Client: The target is a Sushi domain-containing protein from Actinomycetota.

Target sequence: MVNRQVKEPTAFTSPSGNVGCHLDASVARCDIRERSWAPPLRPASCEFAYGQGMTLRPGRPAEFVCSGDSALGVGAELGYGDSITAGTLRCESADTGITCRDTKTRHGFTLSRQAYHLF

Starting nanobody, numbered sequentially: QVQLQESGGGLVQAGGSLRLSCTYSGQISVLPSGGWFRQAPGKERETVATIGALGYTTQYADAVKGRFTISRDNAKDTVYLEMNSLKPEDTAVYYCASGVIRRGVLYPDNWGQGTQVTVSS

Computed backbone of the complex, before any changes:
């Protein structure tokens, strides 16, 4: 198991490449290629793609993004059981998906082909 | 409720350089994509450069490629435009904007008030 602490913006992917993420001390953002689940109802204010990405900033709850840009296809694989931390934000890789959380507030998200959770 | 404030404009000689900053504030739970636009007197506002929310993707107008660089520092909630090898035709009011990029095009939700850049020969 490898636990990395980073100070610079860092990109990584799930082992299958289905989830791509960006992490720095100000944001954890992950996007997904293929999913079997439906996102929540798209907000009326969102005129673009919704349900492909999640974001977490320190001190704030995790949210879906309304965005046409992507964190997919960048960075090296974060193997199952490994984690990466920037400031209070920590992302962990498991066969159940990528989980990112704010270690102070405990807000976060889990993202995989099979399921999502915002917490 | 995101507010944008430009800074760094001014008067500069041709061949010179400027760095514009655009700081966004307010409740920023989801990082926006950003961009710089410009409007010369009597002309339409035009896109200069855009940058994705994470800083991975950038696009530039042909007239500024190789001379201008857009970047961002999300820890400071700031988007930058480094302008090098400036020409008199770069003279304009420069506006920052935030919004969503789709297929390389920024769709602004918010605008700054603008900062004047004047390039003299």
């Amino acid at each position: 198991m490898v636990n990395r602490q980073v100070k610079e913006p860092t990109a990584f992917t799930s082992p299958s490449g289905n989830v791509g993420c960006h992490l720095d001390a100000s944001v954890a953002r992950c996007d997904i290629r293929e999913r079997s689940w439906a996102p929540p109802l798209r907000p009326a204010s969102c005129e673009f793609a919704y349900g492909q990405g999640m974001t977490l900033r320190p001190g704030r709850p995790a949210e879906f993004v309304c965005s046409g840009d992507s964190a997919l296809g960048v960075g090296a694989e974060l193997g199952y059981g490994d984690s990466i931390t920037a400031g209070t934000l920590r992302c962990e890789s498991a066969d159940t998906g990528i989980t990112c959380r704010d270690t102070k507030t405990r807000h976060g998200f889990t993202l995989s082909r099979q399921a999502y959770h915002l917490f | 409720q995101v507010q944008l404030q430009e800074s760094g404009g001014g008067l500069v000689q041709a061949g010179g350089s400027l760095r514009l900053s655009c700081t966004y504030s307010g409740q920023i739970s989801v990082l926006p994509s950003g961009g710089w636009f410009r409007q010369a007197p009597g002309k339409e506002r035009e896109t200069v450069a855009t940058i994705g929310a994470l800083g991975y993707t950038t696009q530039y107008a042909d007239a500024v490629k190789g001379r201008f660089t857009i970047s961002r520092d999300n820890a400071k909630d700031t988007v930058y435009l480094e302008m090098n090898s400036l020409k008199p035709e770069d003279t304009a009011v420069y506006y920052c904007a935030s919004g969503v990029i789709r297929r390389g095009v920024l769709y602004p939700d918010n605008w700054g008030q603008g900062t004047q850049v004047t390039v003299s020969s």

Consultant: Every structure and binding outcome here is computed, and none has experimental support.

Client: The first variant is G52Q/Y107H. The binder's G52, in CDR2, grazes target D69, and Y107, in CDR3, rests against target F48. Is predicted binding lower or higher?

Consultant: Lower. No reliable pose emerges, so the new contacts are unknown. Histidine may cover F48 less well than tyrosine, but either mutation could be responsible.

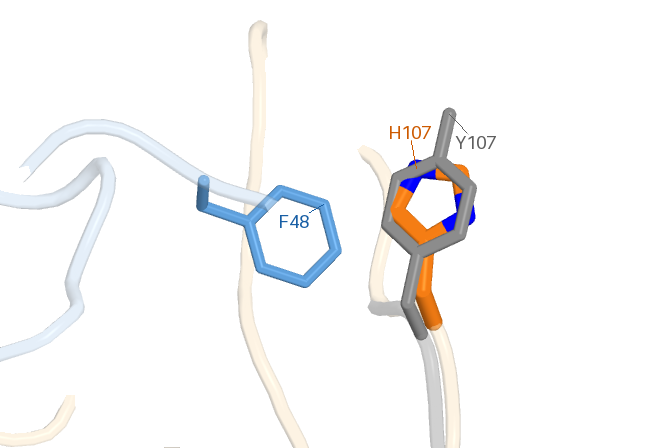
Y107H overlaid on the earlier pose near target F48, with the old side chain gray, the new one orange and target residues blue. In every panel, a dashed line is a polar contact in that particular model; the description keeps to bonds found in a majority of the models.

Client: In CDR3, R102 and Y107 both lean on target F48. Is R102V/Y107E bad news for predicted binding?

Consultant: Yes, and the binder's placement becomes uncertain. A short valine and a charged glutamate probably make poor partners for that phenyl ring, though their effects can't be separated.

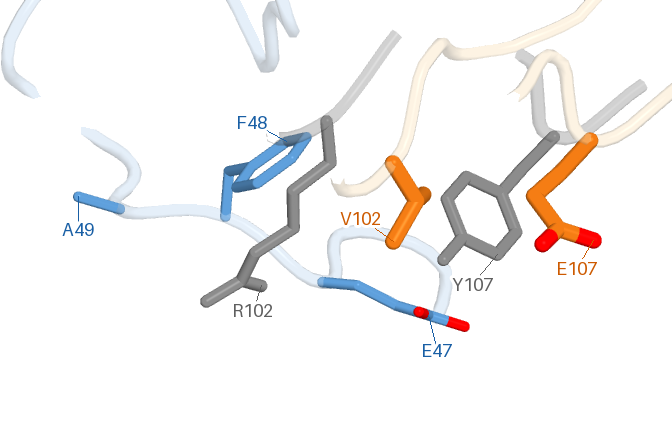
R102V/Y107E with target E47, F48 and A49.

Client: In CDR1, I28's backbone hydrogen-bonds to target R57, while L31 touches target V27 and R57. Is I28E/L31F expected to bind less or more avidly than the running best?

Consultant: Less avidly, with no trustworthy pose. Glutamate might seem a natural partner for R57, but the pair brings no benefit. Perhaps the larger phenylalanine fits badly.

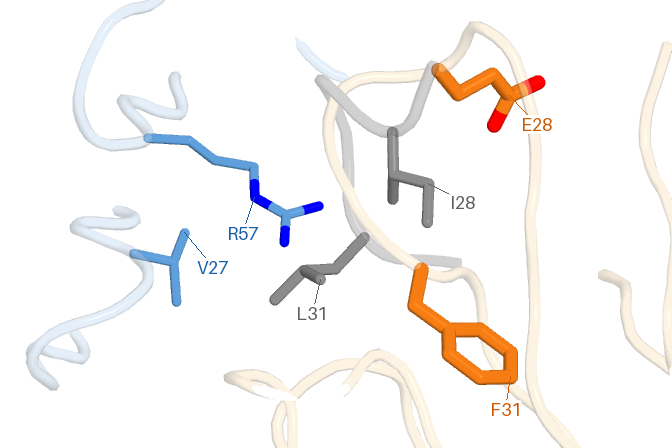
I28E/L31F with target V27 and R57.

Client: S33, in CDR1, brushes target D69, and Y107 sits against target F48. Give a verdict on S33T/Y107N: tighter, looser or the same?

Consultant: Looser, by prediction, and the docking is unresolved. Asparagine offers F48 little nonpolar surface, a plausible cause, although threonine may contribute too.

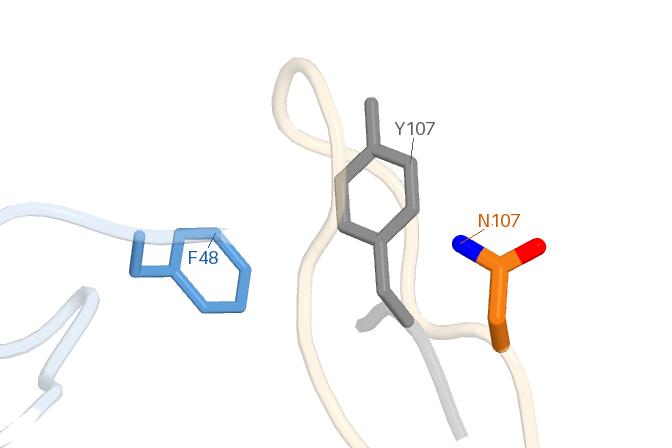
Y107N with target F48.

Client: Back to I28, with its backbone bond to target R57, and L31, against target V27 and R57. Is modelled binding lower or higher after I28Y/L31G?

Consultant: Lower, without a dependable pose. Glycine removes the leucine side chain and makes the loop more flexible, which could matter, but so could tyrosine's bulk.

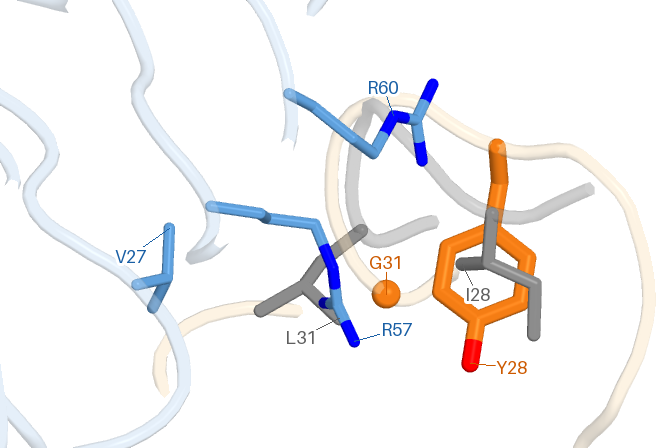
I28Y/L31G with target V27, R57 and R60.

Client: L54, in CDR2, nestles among target H22, R29 and A71. Is L54K bad news?

Consultant: Yes, predicted binding falls and no convincing complex forms. This mutation stands alone, so the cost is its own. Lysine would put positive charge near target R29, in a spot that seems to suit a nonpolar side chain.

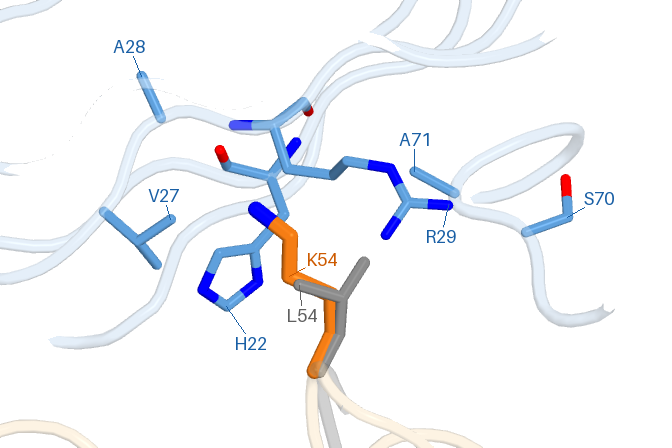
L54K overlaid on the earlier pose, with target H22, R29 and A71.

Client: L31 contacts target V27 and R57, and I101, in CDR3, shares a backbone hydrogen bond with target G68. Should L31Q/I101V bind less or more avidly than the running best?

Consultant: About equally avidly, in the prediction. The pose shifts. Q31 hydrogen-bonds to target R29 and T55, touches V65, and pairs its backbone with C66 and G68. But V101 only skims G68, and the binder loses the I28 bond to target R57 and the R102 contact with target F48. Gains and losses seem to cancel, so the starting design remains the running best.

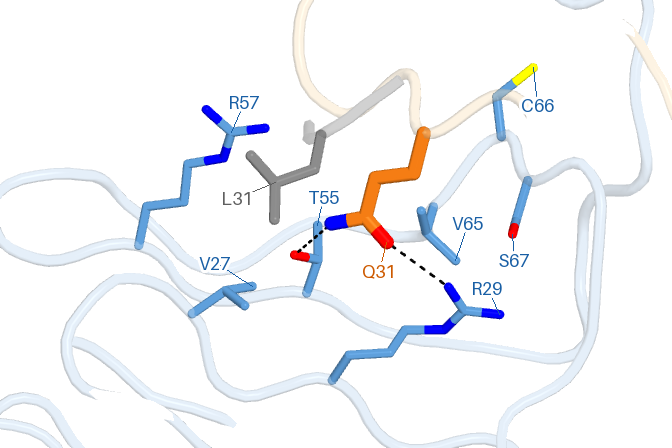
L31Q with target V27, R29, T55, R57, V65 and C66.

Client: V100, in CDR3, lies against target F48 and S67. What is the verdict on V100I: tighter, looser or the same?

Consultant: Looser, as computed, with the pose in doubt. Isoleucine adds just one carbon. Its branched shape may fit awkwardly here, but the contacts don't explain the loss.

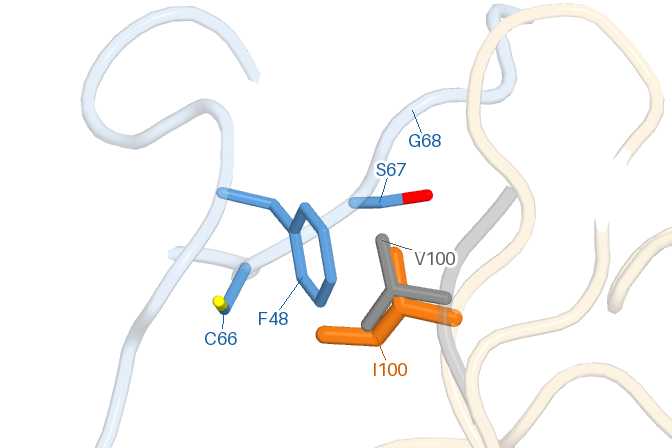
V100I with target F48, S67 and G68.

Client: Y107M replaces the tyrosine resting on target F48. Is predicted binding lower or higher?

Consultant: Lower, and no clear pose is found. Methionine is hydrophobic but flexible, which suggests that in the starting pose F48 prefers tyrosine's flat ring to nonpolar surface alone.

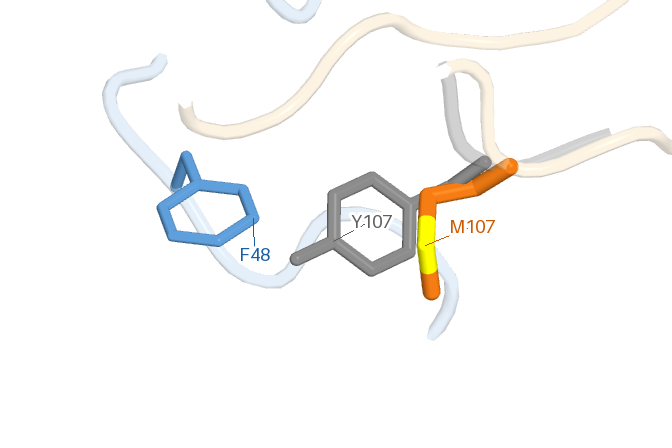
Y107M with target F48.

Client: G55, in CDR2, makes no consistent contact with the target. Is G55L bad news?

Consultant: No, it's good news for predicted binding. L55 reaches target P9, A11 and H22, probably burying surface that glycine leaves uncovered. The pose shifts: binder S29 exchanges its hydrogen bond to target E63 for one to the C66 backbone, S33 bonds to target D69, and I28 lets go of target R57. G55L joins the running best.

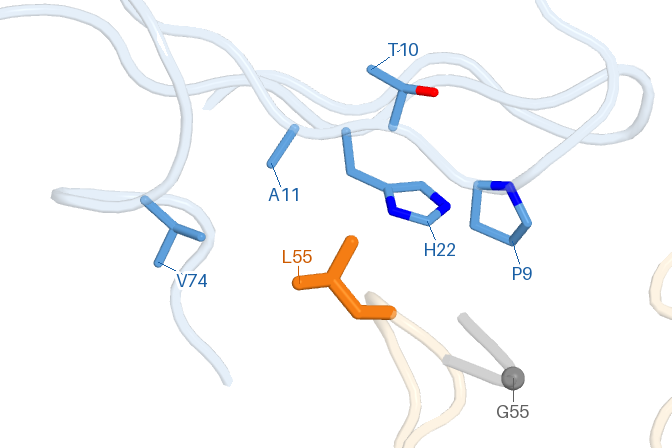
G55L with target P9, A11 and H22, the old binder overlaid on the new pose.

Client: Y56, in CDR2, now lies against target P9, H22 and D24 and hydrogen-bonds to D24, while R102 grazes target G68. Is Y56L/R102K expected to bind less or more avidly than the running best?

Consultant: Far less avidly, with no credible pose. Leucine has neither the ring nor the hydroxyl, so I suspect it more than the conservative lysine, though neither is isolated.

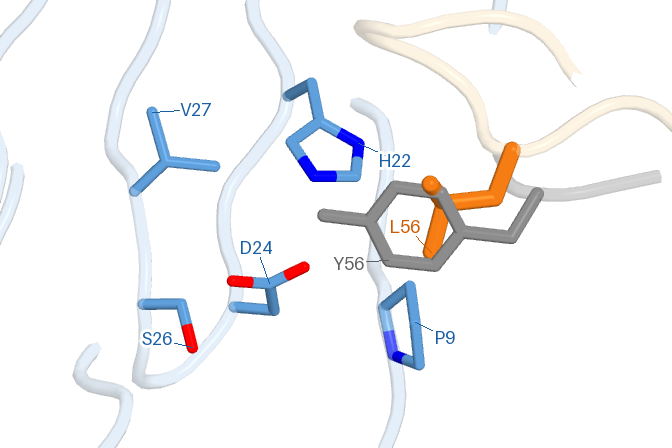
Y56L with target P9, H22 and D24.

Client: G52 now has no lasting target contact, and I101 just brushes target D69. Your verdict on G52R/I101W: tighter, looser or the same?

Consultant: Much tighter, by prediction. R52 forms a salt bridge with target D69 and hydrogen-bonds to the S70 backbone, while W101 lies against D69. The pose moves again, with binder I28 bonding to target R57 and R60, and S33 releasing D69. A complementary charge and a broad ring probably suit this acidic loop. The credit is shared, and both mutations are kept.

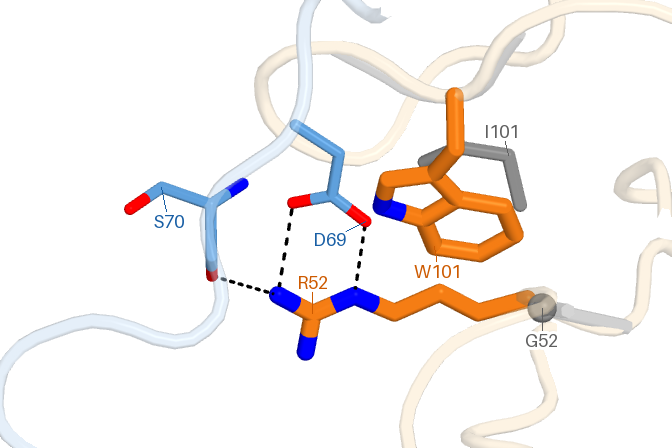
G52R/I101W with target D69 and S70, the old binder overlaid on the new pose.

Client: L31 touches target V27 and R57, and Y56 holds target P9, H22 and D24. Is modelled binding lower or higher after L31D/Y56S?

Consultant: Far lower. In a shifted pose, D31 gains a salt bridge with target R29, but S56 makes no stable contact and I28 loses its bonds to target R57 and R60. The new charge pair apparently can't make up for what is lost.

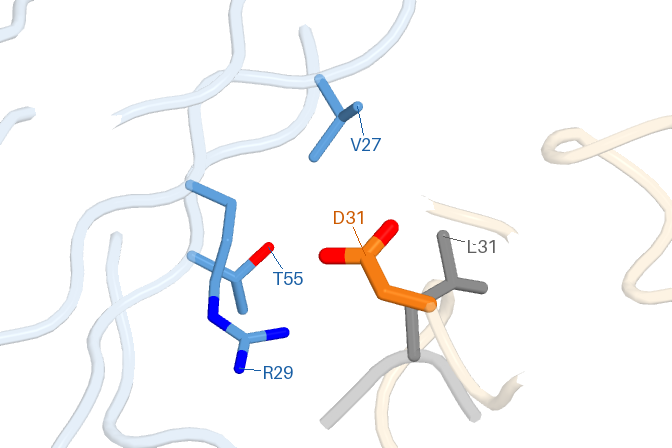
L31D with target V27, R29 and T55, the old binder overlaid on the new pose.

Client: In CDR2, A53 skims target H22, and L54 fits among target H22, R29, D69, S70 and A71. Is A53Y/L54Y bad news?

Consultant: Yes, very bad news for predicted binding, and the pose can't be trusted. Neighbouring tyrosines may overcrowd a space that leucine already fills.

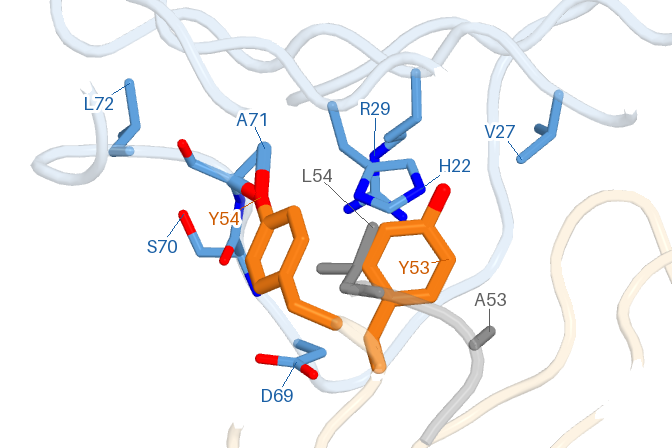
A53Y/L54Y with target H22, R29, D69, S70 and A71.

Client: Y56H alters only the tyrosine that covers target P9 and H22 and bonds to D24. Should it bind less or more avidly than the running best?

Consultant: Less avidly, as modelled. H56 keeps P9 but loses H22 and D24, and binder V30, L31 and R102 also shed contacts. The smaller ring probably can't span the patch and reach D24 as tyrosine does.

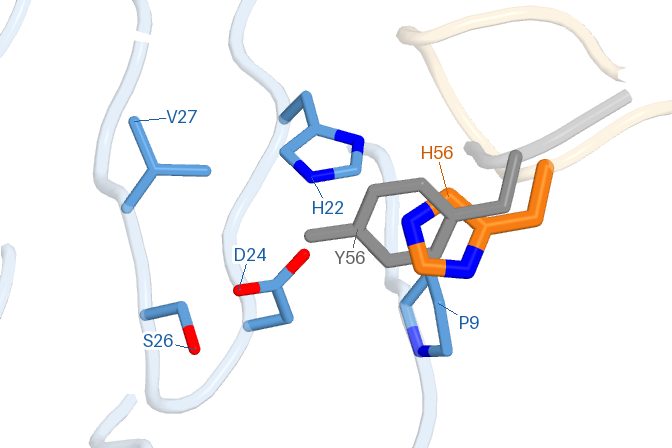
Y56H with target P9, H22 and D24.

Client: Y56 sits on that same patch, and R102 now touches target F48 and G68. Give a verdict on Y56S/R102L: tighter, looser or the same?

Consultant: Much looser in the prediction, with no settled pose. Serine keeps a hydroxyl but lacks the ring that carries it toward D24. That fits the other results at 56, though R102L may add to the damage.

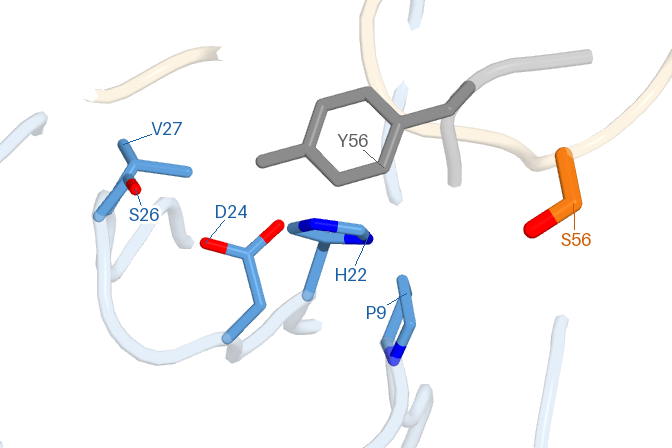
Y56S with target P9, H22 and D24.

Client: V30, in CDR1, rests on target T55 and V65, and V100 on target F48 and S67. Is predicted binding lower or higher after V30D/V100R?

Consultant: Higher. D30 keeps both contacts and adds a hydrogen bond to T55, while R100 lies along F48 and G68. Binder S29 settles against target E63 and V65 and bonds to the C66 backbone, as I28 releases target R57 and R60. Aspartate plausibly suits the threonine hydroxyl, and arginine's flexible chain may fit where isoleucine seemed not to. Neither is isolated, and both are carried forward.

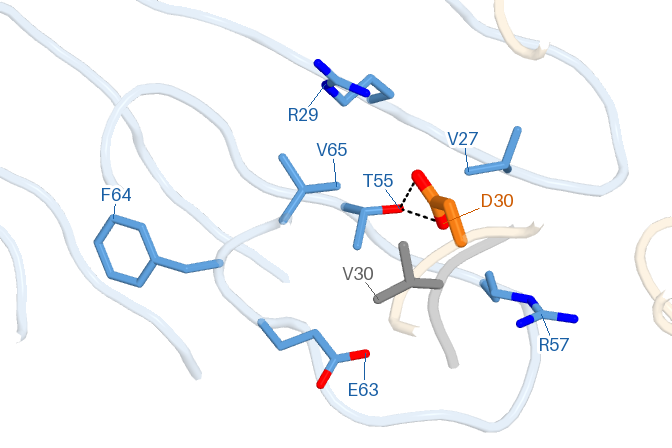
V30D with target T55, E63 and V65.

Client: R52 pairs with target D69 and the S70 backbone, and Y56 now bonds to target S26 as well as D24. Is R52H/Y56N bad news?

Consultant: Yes, predicted binding drops sharply and the placement is unreliable. Histidine is shorter than arginine and mostly uncharged, and asparagine has no ring, so both CDR2 anchors probably weaken.

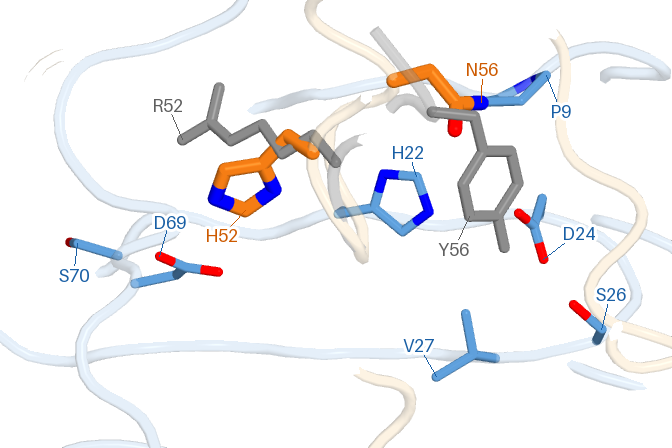
R52H/Y56N with target P9, H22, D24, S26, D69 and S70.

Client: Y107 no longer makes a regular target contact. Is Y107L expected to bind less or more avidly than the running best?

Consultant: About equally avidly. L107 also stays clear of the target, while R102 gains a hydrogen bond to the backbone of target G68. Position 107 probably matters less now that it has left F48. The running best keeps its tyrosine.

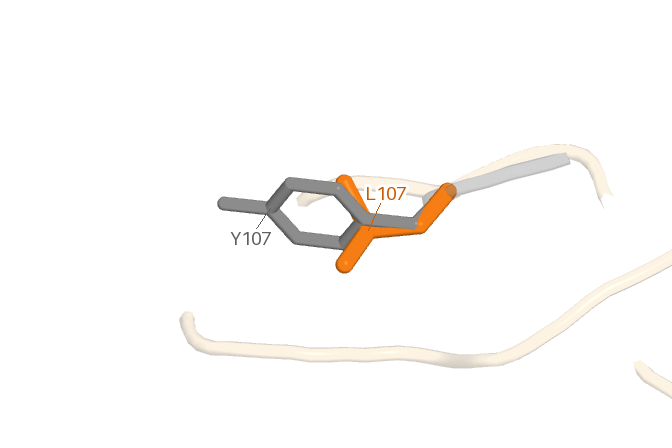
Y107L, with no target residue close enough to be drawn.

Client: Which design is best overall?

Consultant: The one carrying V30D/G52R/G55L/V100R/I101W. It has a confidently modelled interface and is predicted to bind far better than the start.

Final sequence: QVQLQESGGGLVQAGGSLRLSCTYSGQISDLPSGGWFRQAPGKERETVATIRALLYTTQYADAVKGRFTISRDNAKDTVYLEMNSLKPEDTAVYYCASGRWRRGVLYPDNWGQGTQVTVSS

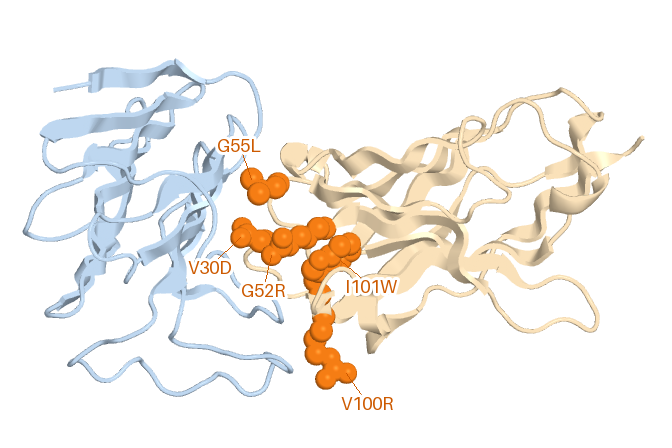
The whole final complex, target pale blue and binder pale orange, with side chains that differ from the start as orange spheres.

Client: What does this target want from a binder?

Consultant: The predictions favor a CDR2 that combines charge pairing with close packing. That means arginine at 52 for target D69, leucine at 54 among target H22, R29 and A71, and leucine at 55 over target P9, T10, A11 and H22. Tyrosine at 56 supplies a ring for target P9 and H22 and a hydroxyl for D24 and S26. The single mutations at 54, 55 and 56 give the clearest evidence.

In CDR1, they favor small polar residues, S29 and D30, along target T55, E63, V65 and C66. In CDR3, they favor a long R100 against target F48 and a broad W101 at target G68 and D69. The choices at 30, 52, 100 and 101 rest on paired mutations. Binder D109 and N110 also meet target F48 and E47, and framework N74 and D77 engage target S26 and R57, though none of these is varied.

The predictions argue against lysine at 54, tyrosines at both 53 and 54, smaller residues at 56, isoleucine at 100 in the starting pose, and replacing Y107 while it rests on target F48.